# Mutations in an antibody Fv against a putative gamma-glutamylcyclotransferase

Target, a putative gamma-glutamylcyclotransferase from the FCB group: MNFFAYGSLIFEEVMYAVTGRRFEHCEAILVGYSRYQVRNASYPGLIQQINGRIEGVLYKDLDTLSWRQLDRFEGEYYARTAVHVMIDWEETTEAETYVFRETHRSLLSDEPWDSERFRMEHLDAFLGRYPGFERIDSDSTQ

Starting Fv, numbered sequentially along each chain: VH: EVQLQQSGAELVKPGASVKLSCTASGFTFTSNFFHWVKQRPEQGLEWIGRIDPYDGDIKYDPKFQGKATITADTSSNSAYLQLSSLTSEDTAVYYCSRYSIFKGLDYWGQGTLVTVSA VL: DIQMTQSPSSLSASLGGKVTITCKASQDIENWLAWYQHKPGKGPRLLIHYASNLQPGIPSRFSGSGSGRDYSFSISNLEPEDIATYYCLQASGGLTFGGGTKLEIK

All structures and binding changes here are computational predictions, not experimental observations.

1. Relative to the starting parent, VH K59->F is predicted to weaken the interaction. This CDR-H2 lysine forms a salt bridge with target E90, whereas phenylalanine packs against target W89. Beside an acidic loop, the aromatic contact is apparently a poor exchange for a positive charge.

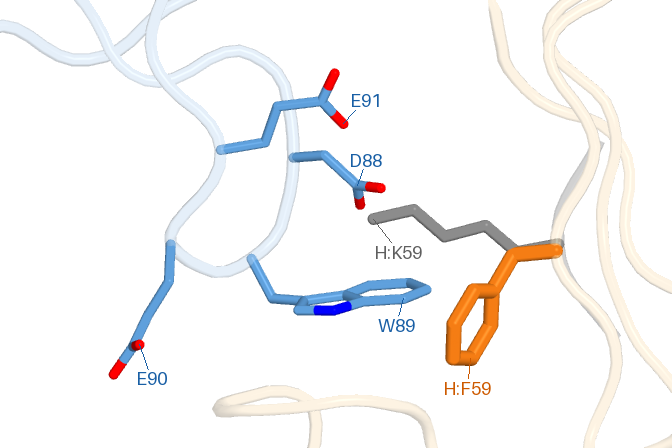
VH K59->F near target D88, W89, E90 and E91, with the old side chain gray, the new one orange and target residues blue. Dashes in these pictures mark polar contacts in a single prediction; only those that persist from model to model count as bonds in the text.

2. VH R50->N makes the Fv bind far worse in the model. The CDR-H2 arginine pairs with target D88 and lies against W89. Short, neutral asparagine probably cannot fill either role, although no reliable pose emerges to show it.

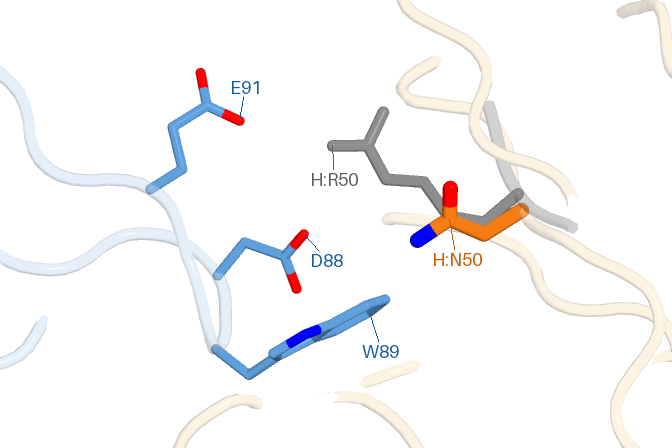
VH R50->N with target D88, W89 and E91.

3. VH D52->N is predicted to bind more tightly and becomes the parent. Neither residue at this CDR-H2 position holds a steady target contact, though VL W32 gains packing on target R53. Removing a negative charge may ease the approach to an acidic surface.

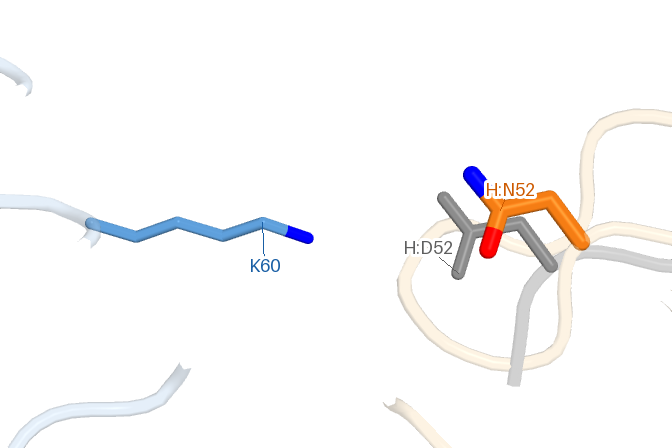
VH D52->N with target K60.

4. With VH D55->H + VH I101->M, predicted recognition is much poorer. In CDR-H2, D55 has no lasting contact, and histidine only grazes target E91. In CDR-H3, methionine keeps the backbone hydrogen bond to target E27 and packing on I29, M86, I87 and D88, but loses isoleucine's packing on E27 and A28. VL Y50 also stops packing on target R53. The branched side chain may fit better, but the two mutations are not separated.

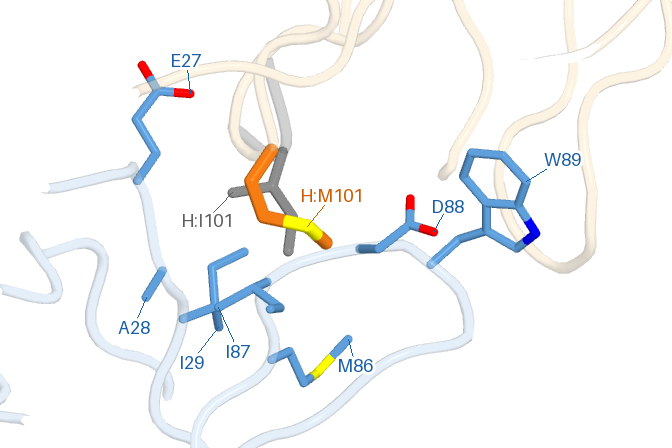
VH I101->M with target E27 to I29 and M86 to W89.

5. The predicted interface of VH I101->F is far worse than the parent's. Isoleucine nestles against two target strands, at E27 to I29 and M86 to D88. The variant has no dependable pose, but a rigid ring plausibly cannot follow this surface as isoleucine does.

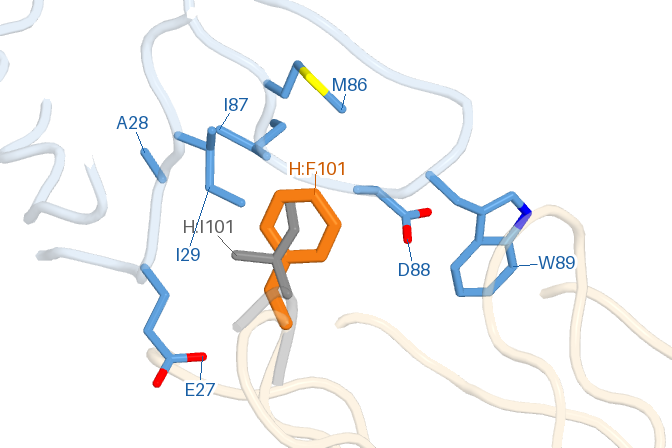
VH I101->F with target E27 to I29 and M86 to W89.

6. Against the parent, VH F102->Y weakens the modelled interaction. This CDR-H3 phenylalanine rests on target E27, I29, E55 and G56. Tyrosine keeps the first three contacts and hydrogen-bonds to the G56 backbone instead of packing there. The bond may not repay the cost of stripping water from the hydroxyl.

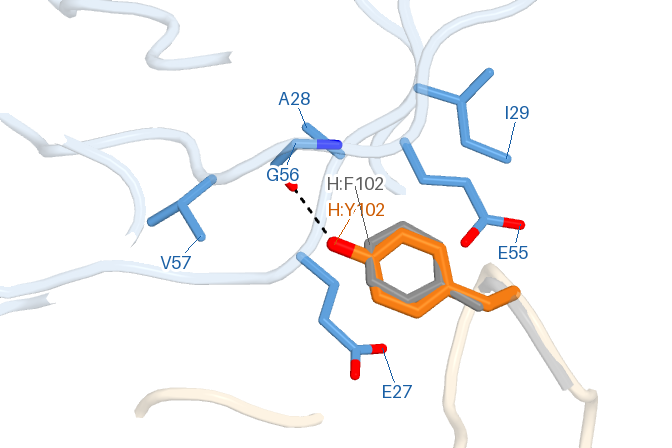
VH F102->Y with target E27, I29, E55 and G56.

7. VL A91->W is predicted to make the Fv bind better and is carried forward. Both residues at this CDR-L3 position merely brush target W89. Elsewhere, VH Y99 gains a hydrogen bond to target D88, and VL W32 trades packing on target R53 for M86. The large ring may act indirectly, bracing neighbouring loops.

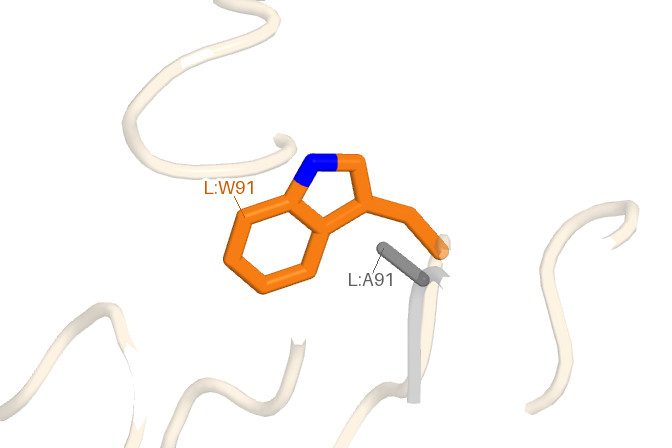
VL A91->W, with no target residue close enough to draw.

8. VH F102->D is expected to bind far more loosely than the parent. Aspartate forms a salt bridge with target R53 but sits close to the like charge of E55 and gives up packing on E27 and G56. VH I101 also loses its backbone hydrogen bond to target E27. Repulsion and the missing ring seem to outweigh the new ion pair.

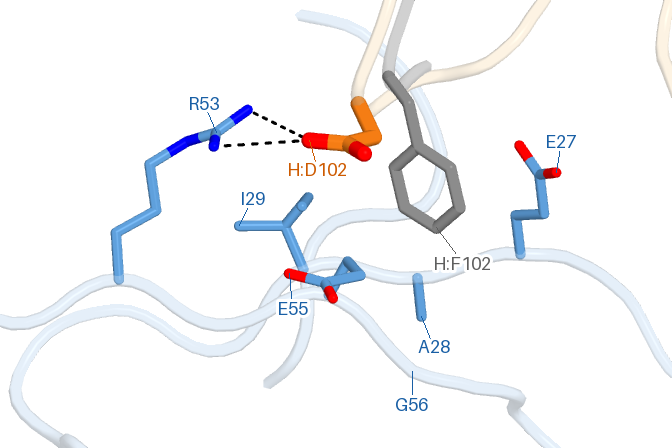
VH F102->D with target E27, I29, R53, E55 and G56.

9. With VL W32->Y + VL G93->K, predicted recognition improves, and this variant becomes the parent. In CDR-L1, tryptophan packs on target I29 and M86; tyrosine keeps I29 and both packs against and hydrogen-bonds to R53. In CDR-L3, glycine scarcely reaches target W89, while lysine lies against E90, bringing positive charge to the acidic loop. VH Y54 also gains a hydrogen bond to target D61. Either mutation, or both, could account for the gain.

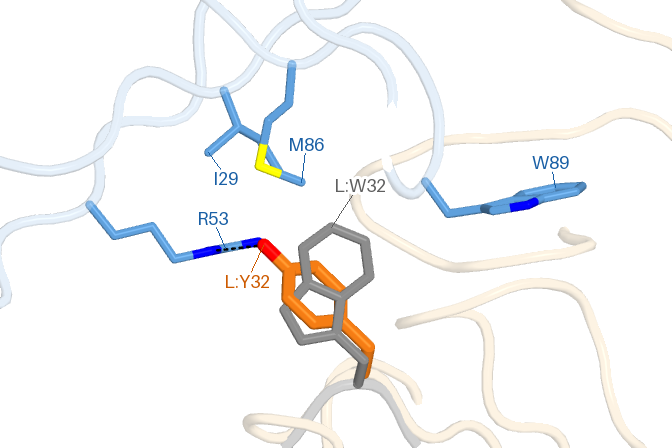
VL W32->Y with target I29, R53, M86 and W89.

10. The predicted interface of VL S92->Y is about as good as the parent's, and serine stays. Either residue only skims target W89 and E90 from CDR-L3, so the ring finds little to grip. VH Y99 loses packing on target D88, and VL Y32 on R53, at no evident cost.

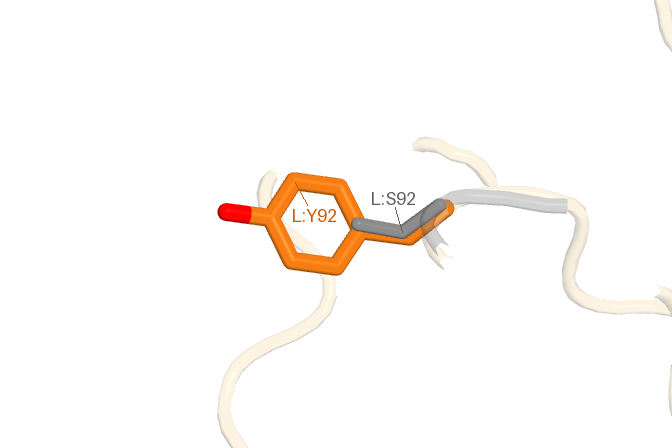
VL S92->Y, with no target residue near enough to show.

11. VH F33->M leaves the modelled interaction neither stronger nor weaker and is not retained. Both CDR-H1 side chains pack on target D88, suggesting that nonpolar bulk suffices without aromaticity. VH K59 loses a salt bridge, which in this parent is with target E91.

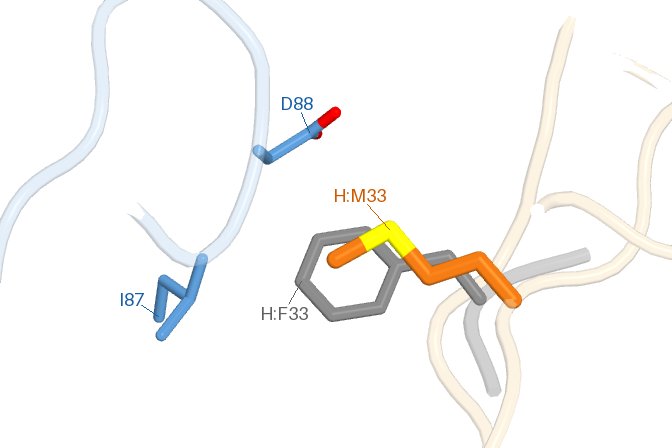
VH F33->M with target I87 and D88.

12. VL G94->K makes the Fv bind no differently in the prediction, so the parent stands. Glycine makes only glancing contact with target W89 from CDR-L3, and lysine packs on it without finding a salt bridge. Loss of the VH Y54 hydrogen bond to target D61 and of VL Y32 packing on R53 may offset any gain.

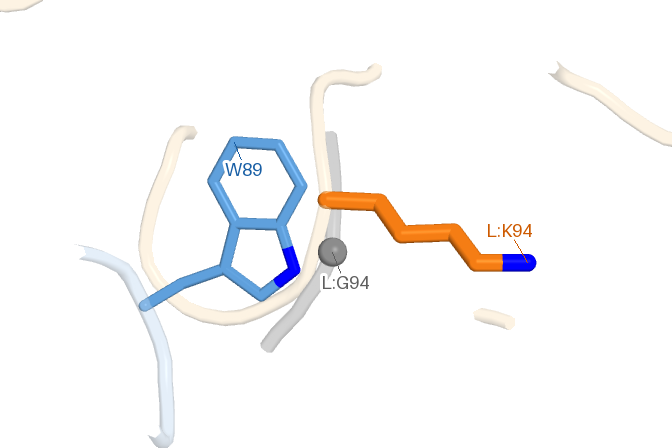
VL G94->K with target W89.

13. VH I101->P + VH F102->Y is predicted to bind far more loosely. Proline, which has no amide hydrogen, loses the backbone hydrogen bond to target E27, along with packing on M86 and D88. Tyrosine leaves target E27 and G56 for R53 and I54. CDR-H1 forms new contacts with target H25 and E27, but the hydrogen bonds from VH S31, Y54 and Y99 to target H25, D61 and D88 disappear. Tyrosine alone is already unfavorable, and proline probably adds to the damage by displacing the loop.

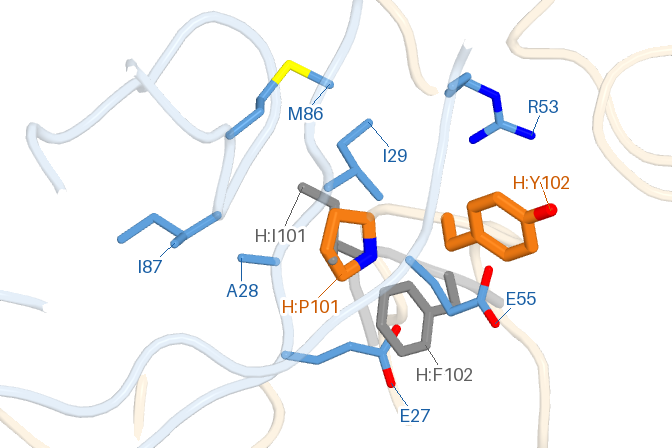
VH I101->P + VH F102->Y with target E27 to I29, R53, E55, M86 and I87.

14. With the reversion VL W91->A, predicted recognition is poorer, so tryptophan stays. Direct contact with target W89 remains marginal, but VH Y99 loses its hydrogen bond to target D88, while VL Y32 loses packing and VL Y50 a hydrogen bond at R53. The Y99 bond arrives and departs with tryptophan, supporting an indirect structural role.

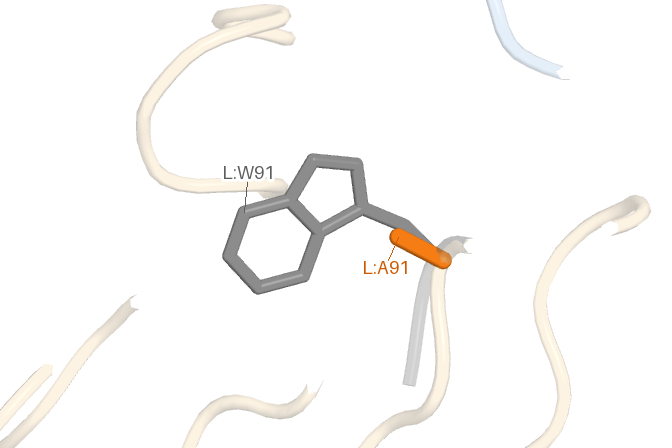
VL W91->A, with no target residue within drawing range.

15. The predicted interface of VH Y54->F roughly matches the parent's, and tyrosine is kept. The CDR-H2 ring still packs on target E24 and K60 but no longer hydrogen-bonds to D61. The hydroxyl appears dispensable.

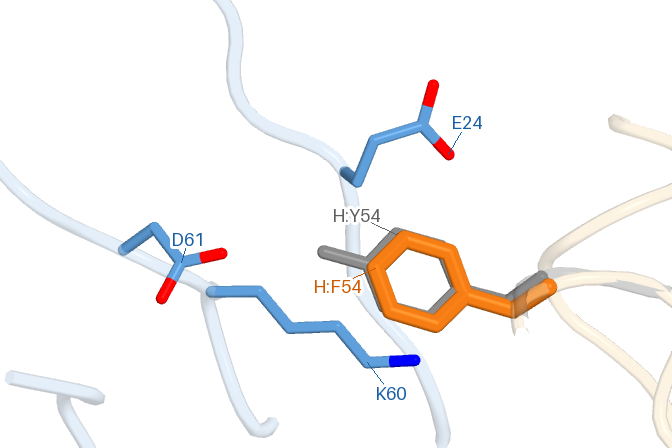
VH Y54->F with target E24, K60 and D61.

The best design is variant 9, carrying VH D52->N + VL W32->Y + VL A91->W + VL G93->K. It has a confidently modelled interface and is predicted to bind far better than the starting Fv.

Final sequence: VH: EVQLQQSGAELVKPGASVKLSCTASGFTFTSNFFHWVKQRPEQGLEWIGRINPYDGDIKYDPKFQGKATITADTSSNSAYLQLSSLTSEDTAVYYCSRYSIFKGLDYWGQGTLVTVSA VL: DIQMTQSPSSLSASLGGKVTITCKASQDIENYLAWYQHKPGKGPRLLIHYASNLQPGIPSRFSGSGSGRDYSFSISNLEPEDIATYYCLQWSKGLTFGGGTKLEIK

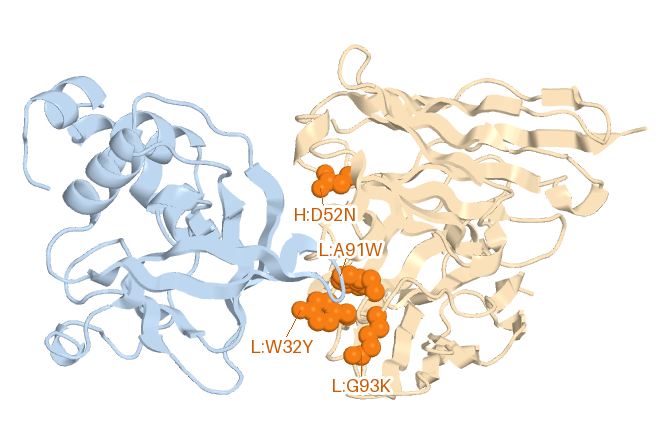
The final complex, target pale blue and Fv pale orange, with side chains that differ from the start as orange spheres.

Against this target, the predictions favor a closely fitted nonpolar CDR-H3 tip: isoleucine at VH 101, with its backbone bonded to target E27, and phenylalanine at VH 102. They favor positive side chains at VH 50 and 59 facing the acidic target stretch D88 to E91, and neutral asparagine over aspartate at VH 52. In VL, they favor tryptophan at 91, apparently as support, and tyrosine at 32 together with lysine at 93, beside target R53 and E90. VH 33 and 54 and VL 92 and 94 tolerate the substitutions tried, without predicted gain. The changes to avoid are removing the VH 50 or 59 charge, placing a ring at VH 101, and adding a hydroxyl or negative charge at VH 102, even when it makes a new polar contact.